The target is a DUF2087 domain-containing protein from Clostridia.

Target sequence: MLFERGLAMIKDKYKVTKEESEKVFINYFKVENGNEILSTLPSKEKKKVIVLKYIMKNFEASKKYDYKQINRKLKEIYSDYATIRRHLIDYGFMERTRDCKYYWVNERM

Starting minibinder sequence: MTLEEVREMLKPYMSKNDLDRFSNAVSVWKHRNGKEEVTMEEIVYLMDLFDPADDGTLEYYKNQ

Structure prediction before any mutation:
């Protein structure tokens, strides 16, 4: 996979402290009906990584998700789920088929 | 302190927008930590993490 270099770079550059994580949650999330919903996608790389790491908790490492399944899961967290889906691929958290029909967790992360 | 009590305490010192944003920050933090109320020490901690300029940058990002 060509993501090995991207994964190593992300791990090396984006070490996250507890305080940094809490700051992102209190400033970028809201709670609706007991669920944590993303209000705004951060533009800064480190904050974005924190958000994406949180979102990845909704996915099982051994499972392949079709386009409908991944969109349904992401829509529960943020209304612009297409942007989140793109970022999950771009930051190396997930992989997909060339035709974008199937998605799965990048286990090297 | 309840969230209502926190809001009443801070109301004289914050704009309505900042108070609403800080109320959300307290609410999110309470949810993540499984708490019904917050202590004054926790409120001070949350004030240090709260960034009203960061919340106010949503329109900035949309315009870039």
């Amino acid at each position: 996979m060509l993501f090995e270099r991207g994964l190593a770079m992300i791990k090396d550059k984006y070490k996250v402290t507890k305080e940094e994580s809490e700051k992102v949650f209190i400033n970028y999330f809201k709670v609706e009906n007991g669920n944590e919903i993303l209000s705004t996608l951060p533009s800064k790389e480190k904050k974005k990584v924190i958000v994406l790491k949180y979102i990845m908790k909704n996915f099982e490492a051994s499972k392949k998700y079709d386009y409908k399944q991944i969109n349904r899961k992401l829509k529960e967290i943020y209304s612009d789920y297409a942007t989140i889906r793109r970022h999950l691929i771009d930051y190396g958290f997930m992989e997909r088929t060339r035709d974008c029909k199937y998605y799965w967790v990048n286990e090297r992360m | 302190m309840t969230l209502e009590e926190v809001r009443e305490m801070l109301k004289p010192y914050m704009s309505k927008n900042d108070l609403d944003r800080f109320s959300n920050a307290v609410s999110v933090w309470k949810h993540r930590n499984g708490k019904e109320e917050v202590t004054m020490e926790e409120i001070v901690y949350l004030m240090d993490l709260f960034d009203p300029a960061d919340d106010g940058t949503l329109e900035y990002y949309k315009n870039q």

Every structure and outcome described here is a computed prediction, not a laboratory measurement.

The binder was first altered by Y61F, in its fourth helix. Its predicted grip on the target was tightened, and the change was carried forward. Neither the tyrosine nor the phenylalanine, which lacks its hydroxyl, made lasting contact with the target. Elsewhere, binder D48 came near the like-charged target E19, and binder V28 lost contact with target V31. Neither shift accounts for the gain.

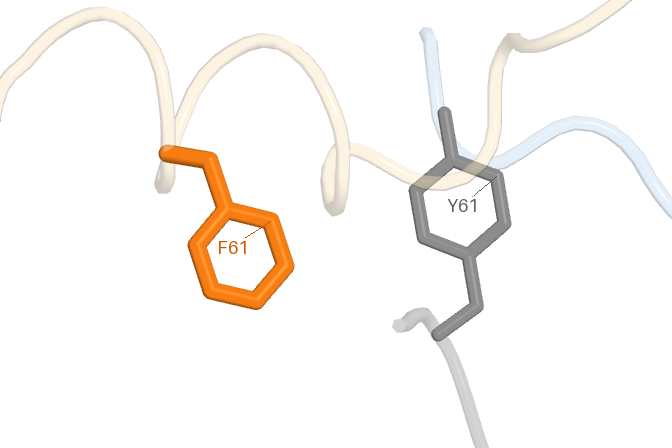
Y61F, with the earlier binder laid onto the new pose and no target residue near enough to draw; close-ups show the old side chain in gray, the new one in orange and target residues in blue. Here and below, any dashes link polar atoms that lie close in one sampled model; the text follows the consensus of the predictions, so the two can differ.

Benchmarked against the best design so far, the R32L variant ranked about equally for predicted binding and was not kept. In the binder's second helix, R32 had lain against target F25 and formed a salt bridge with target E36. Leucine gave up E36 but stayed against the F25 ring. Binder H31 gained a hydrogen bond to E36, binder L49 touched target E22, and binder W29 left target I26. The salt bridge therefore seemed dispensable, at least with these adjustments.

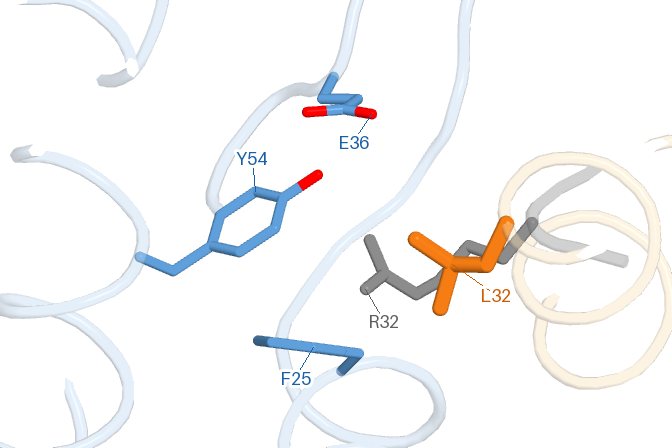
R32L, shown with target F25, E36 and Y54.

Relative to the best design so far, N24Q in the binder's second helix weakened the modelled association with the target. Like asparagine, glutamine hydrogen-bonded to the backbone of target F29 and rested against target K30. Binder V28 regained target V31, while binder H31 traded its packing against target G34 for hydrogen bonds to the G34 backbone and target E36. These contacts do not explain the loss, although a longer, more flexible side chain may pay more to hold the same bond.

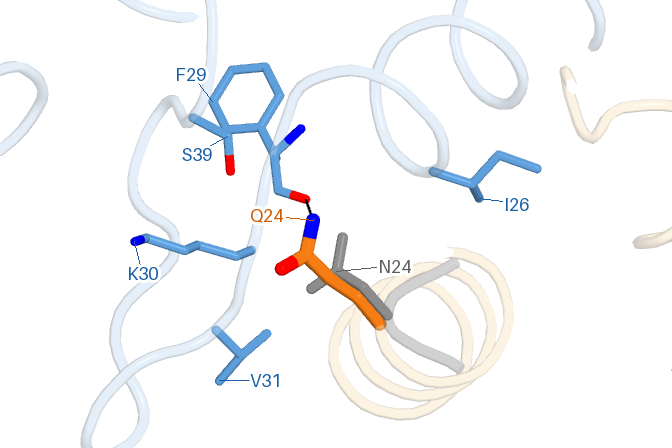
N24Q, shown with target I26, F29, K30, V31 and S39.

With A25P, the predicted interaction was severely undermined. Binder A25, in the second helix, had set its methyl group against target I26, and the proline variant could not be placed reliably on the target. Proline has no backbone amide hydrogen to give to a helix, so it probably distorted this part of the binding face.

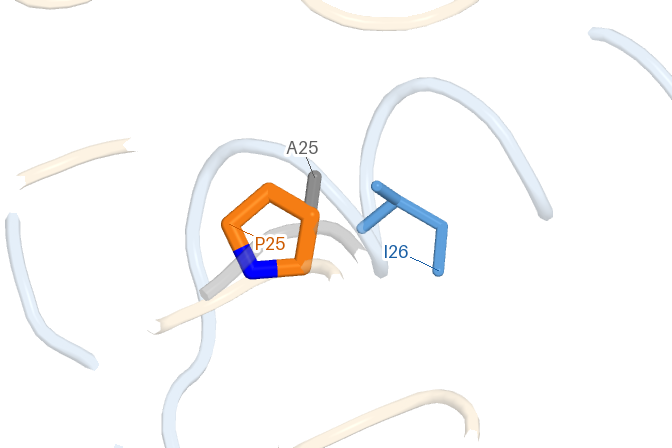
A25P, shown with target I26.

When R32Q was introduced into the best design so far, predicted binding was greatly weakened. Arginine's contacts with target F25 and E36 gave way to an uncertain binding arrangement. Losing the salt bridge is not enough to explain this, since leucine had lost it too. More likely, binder position 32 needed a nonpolar surface against F25, which leucine and the long stem of arginine supply better than glutamine does.

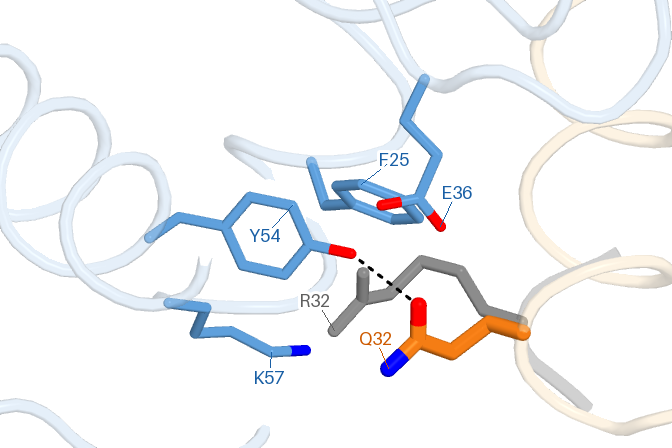
R32Q, shown with target F25, E36, Y54 and K57.

The binder was next altered by Y45F, in its third helix. Its computed grip on the target was loosened a great deal. The hydroxyl of Y45 had hydrogen-bonded to target E22, a bond that phenylalanine cannot make, and no dependable model of the complex emerged. That left it unclear whether the missing bond was to blame, or a wholly nonpolar ring beside an acidic patch, or something else.

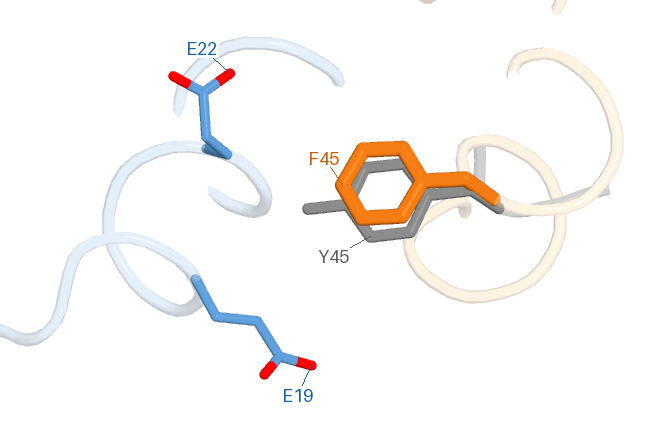
Y45F, shown with target E19 and E22.

Compared with the best design so far, the Y45N variant ranked lower for predicted binding. Asparagine can donate a hydrogen bond, but it is much shorter than tyrosine and would not be expected to reach target E22 in the same way. The binder's position was again uncertain, so there were no trustworthy new contacts to explain the drop.

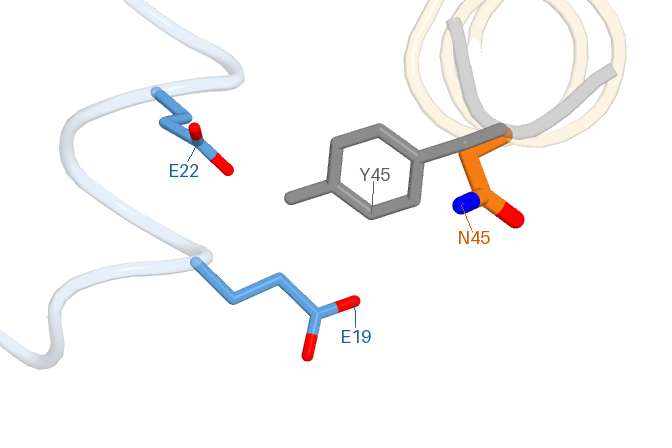
Y45N, shown with target E19 and E22.

A25F sharply weakened the modelled association with the target. Where the binder's alanine had fitted against target I26, phenylalanine left no convincing bound structure. A large ring probably could not fit where the second helix approached the target so closely. Together with the proline result, this suggested a need for a small residue that is comfortable in a helix.

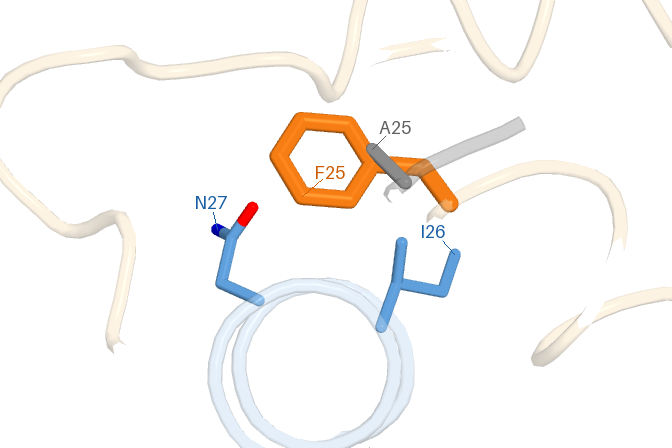
A25F, shown with target I26 and N27.

With L46R, in the binder's third helix, the predicted interaction was badly undermined. Leucine had made a hydrophobic contact with target I26, and the arginine variant had no well-defined position on the target. The likely cost was a charged group pushed into the nonpolar cluster around I26, for which the nearby acidic target E22 apparently could not compensate.

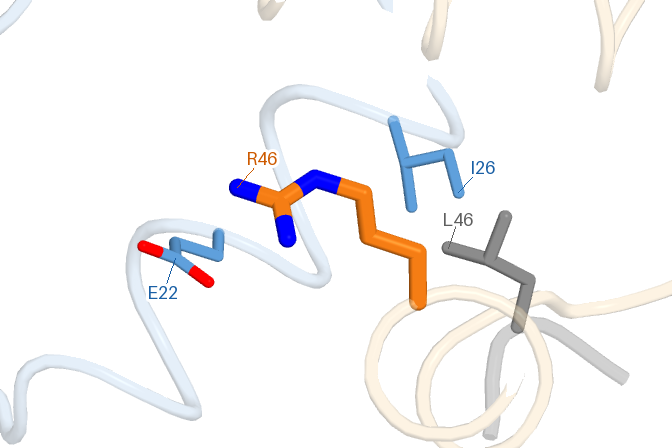
L46R, shown with target E22 and I26.

When P52Y was introduced into the best design so far, predicted binding was much weaker. P52, in the loop after the binder's third helix, had only grazed target N27, and the tyrosine variant could not be positioned with any certainty. So light a contact hardly explains the loss. Proline's rigidity may have shaped the loop, from which neighboring binder D51 made a backbone hydrogen bond to N27.

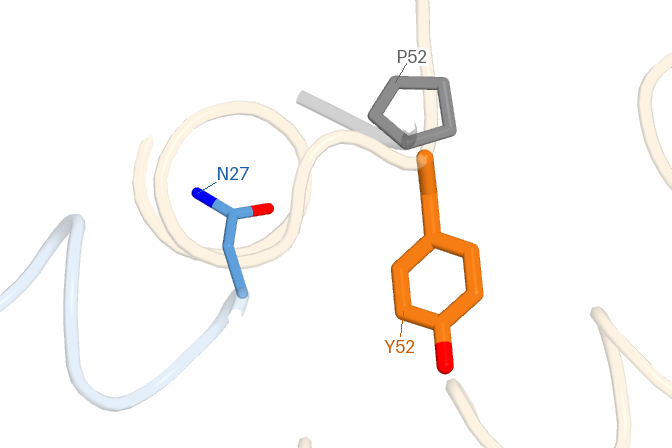
P52Y, with the variant laid onto the earlier design's pose, shown with target N27.

The binder was then altered by S27E, in its second helix. Its predicted grip on the target was tightened, and the change was carried forward alongside Y61F. Serine had made no lasting contact with the target, and glutamate merely brushed target V31, so the contacts say little about the gain. Glutamate favors helices more than serine does and may have steadied the segment carrying binder N24, A25 and V28.

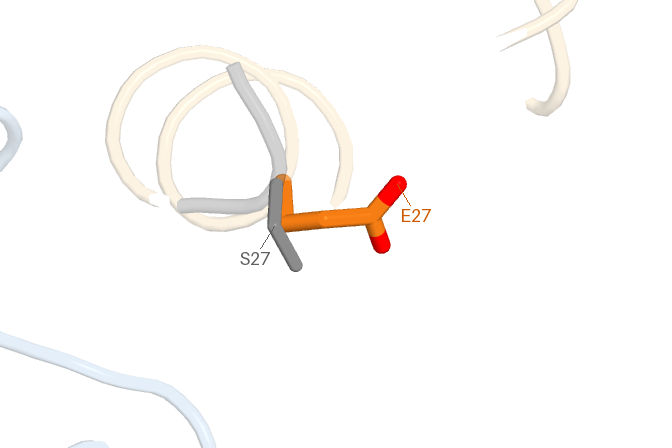
S27E, with no target residue near enough to draw.

Benchmarked against the best design so far, the E4Q variant ranked about the same for predicted binding and was not kept. Position 4 lay in the binder's first helix, where neither glutamate nor glutamine engaged the target. Removing a charge away from the interface appeared to matter little here.

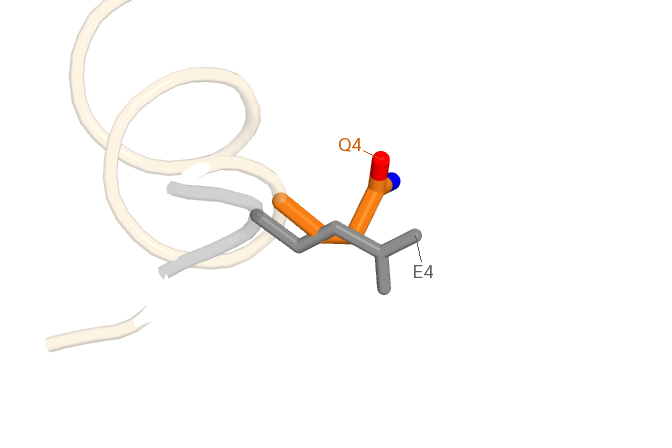
E4Q, with no target residue near enough to draw.

Relative to the best design so far, F50W weakened the modelled association with the target. In the loop after the binder's third helix, both rings made only glancing contact with target I26 and N27. Binder W29 gained a hydrogen bond to target E22, but binder L49 lost contact with target K23. The larger ring added no direct contact and may have nudged its neighbors out of their preferred places.

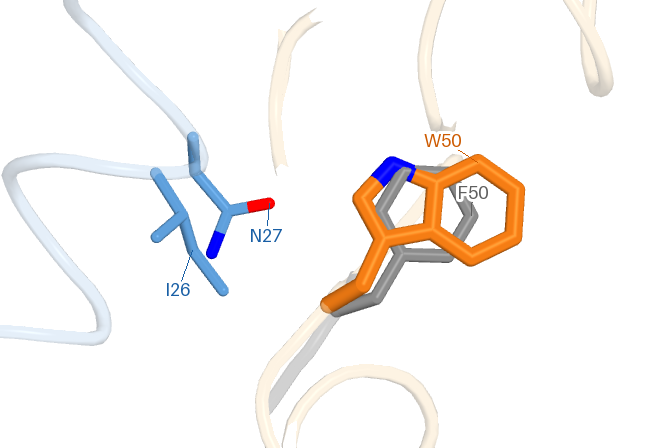
F50W, shown with target I26 and N27.

With E27P, the predicted interaction was heavily undermined. The binder's glutamate had been only marginally in touch with target V31, yet with proline the complex could no longer be modelled reliably. As at binder position 25, the probable cause was disruption of the second helix, which shows how a residue with almost no contact can still matter through its backbone.

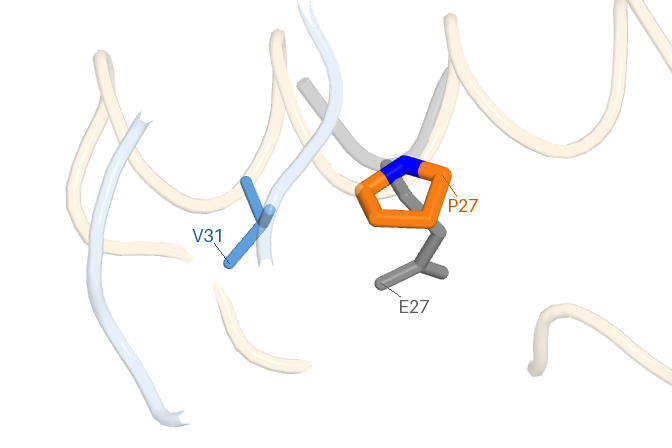
E27P, shown with target V31.

When V28I was introduced into the best design so far, predicted binding was weakened. V28, in the binder's second helix, had nestled against target F25, I26 and K30. Isoleucine kept these contacts and also reached target F29 and V31. Binder L49 picked up target E22, while binder H31 lost target G34. Touching more residues did not mean a better fit, perhaps because the extra carbon crowded a site that valine already filled.

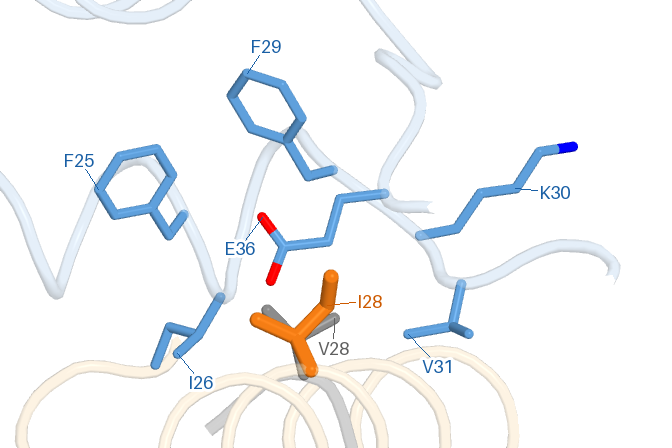
V28I, shown with target F25, I26, F29, K30, V31 and E36.

The binder was altered by Y45P, in its third helix. Its predicted grip stayed about as it was, and the change was not kept. Tyrosine had rested against target E22 and hydrogen-bonded to it, whereas proline made no lasting contact. Binder D51 meanwhile gained a salt bridge with target K23 and a contact with target N27, which may have compensated. The bond to E22 was thus not indispensable. The contacts do not establish why proline fared better than phenylalanine or asparagine, both of which were tried before S27E was present.

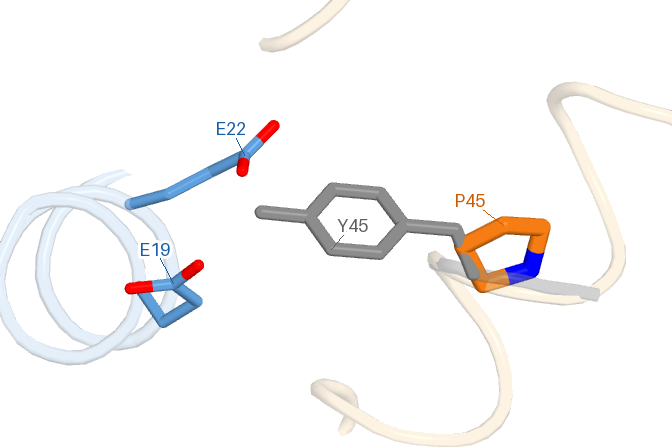
Y45P, shown with target E19 and E22.

Against the best design so far, the D51E variant ranked far higher for predicted binding, and the change was carried forward. In the binder's loop, aspartate had offered only a backbone hydrogen bond to target N27. Glutamate kept that bond, lay against target K23 and N27, hydrogen-bonded to target Y28 and formed a salt bridge with target K47. Since the charge was unchanged, the gain probably came from reach, with the extra methylene carrying the carboxylate to the tyrosine hydroxyl and the lysine's positive tip.

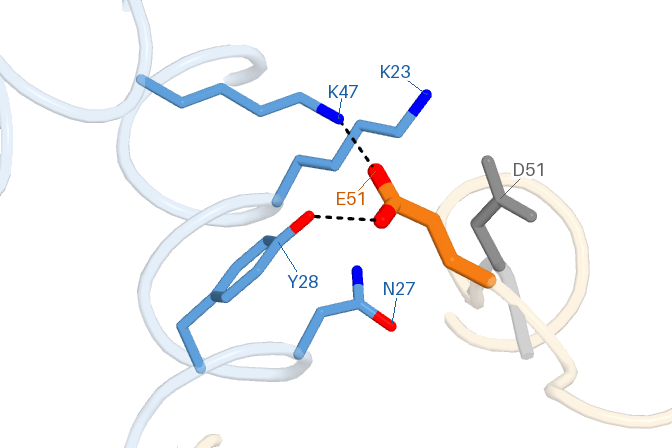
D51E, shown with target K23, N27, Y28 and K47.

Relative to the best design so far, F50V greatly weakened the modelled association with the target. Valine, like phenylalanine, only skimmed target I26 and N27, but binder L46 lost its contact with I26. Since both a larger and a smaller residue had now done worse, F50 may have been the right size to support the binder's own packing and the loop carrying E51.

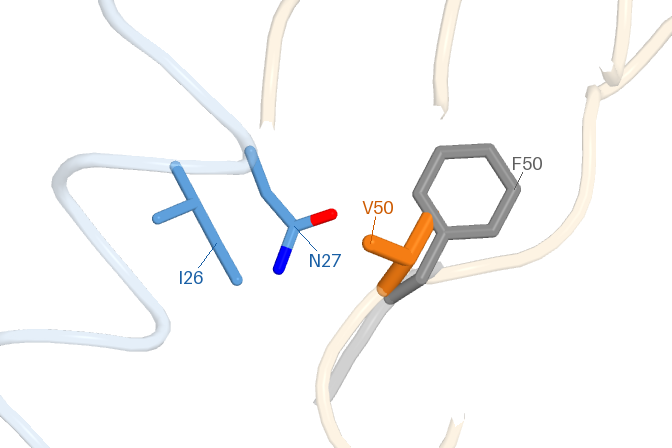
F50V, shown with target I26 and N27.

With L46I, the predicted interaction was essentially undisturbed, and leucine was retained. Isoleucine in the binder's third helix made only slight contact with target I26, where leucine had sat firmly. Set beside L46R, this suggested that staying nonpolar mattered more than the exact fit. It also made the lost L46 contact an unlikely sole cause of the drop with F50V.

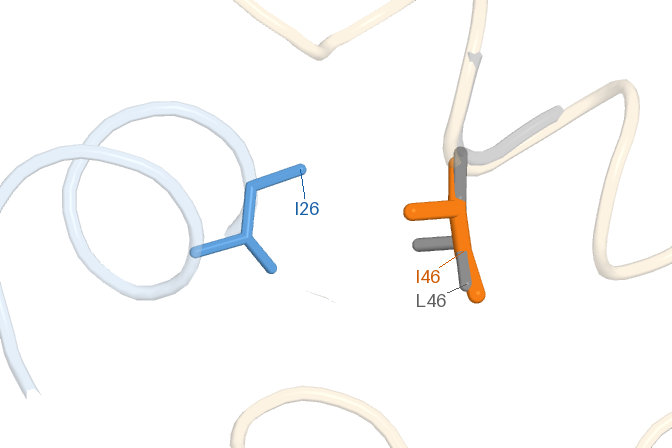
L46I, shown with target I26.

The best design overall was Y61F+S27E+D51E. It had a confidently modelled interface and ranked far above the starting design for predicted binding.

Final sequence: MTLEEVREMLKPYMSKNDLDRFSNAVEVWKHRNGKEEVTMEEIVYLMDLFEPADDGTLEYFKNQ

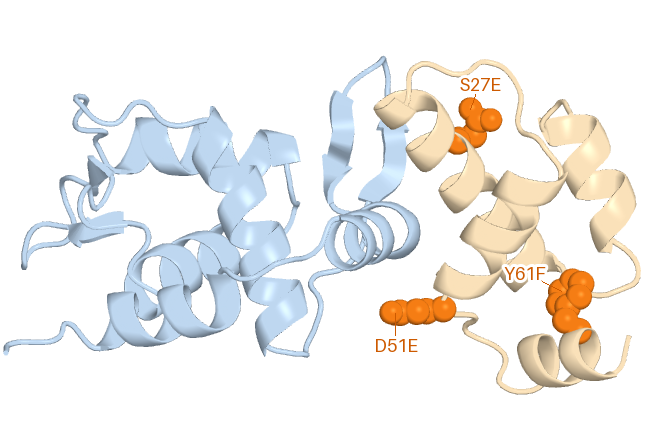
The whole final complex, with the target in pale blue, the binder in pale orange and the side chains that differ from the start as orange spheres.

On this target, the predictions favor a close nonpolar fit around the helical residues F25 and I26. Binder A25, V28, L46 and L49 covered I26, while V28 and R32 covered F25. Binder position 25 did best with small alanine and position 28 with valine. Position 46 accepted leucine or isoleucine, and position 32 accepted arginine or leucine, suggesting that its nonpolar surface counted for more than its salt bridge with target E36.

Around that patch, the predictions favor polar groups of the right length. Glutamate at binder position 51, reaching target Y28 and K47, gave the largest gain. Asparagine was preferred to glutamine at binder position 24 for bonding to the backbone of target F29, and the backbones of binder L49 and E51 bonded to target N27. Binder H31 lay against target V31, G34 and E36, and binder W29 and Y45 met target E22, though the tyrosine could be exchanged for proline at little predicted cost.

The predictions also favor keeping binder E27, F50, P52 and F61, which had little or no direct contact and may act through the binder's own structure. They disfavor proline at binder positions 25 and 27, added bulk at 25 or 28, glutamine at 32, phenylalanine or asparagine at 45, and arginine at 46 beside the target's I26.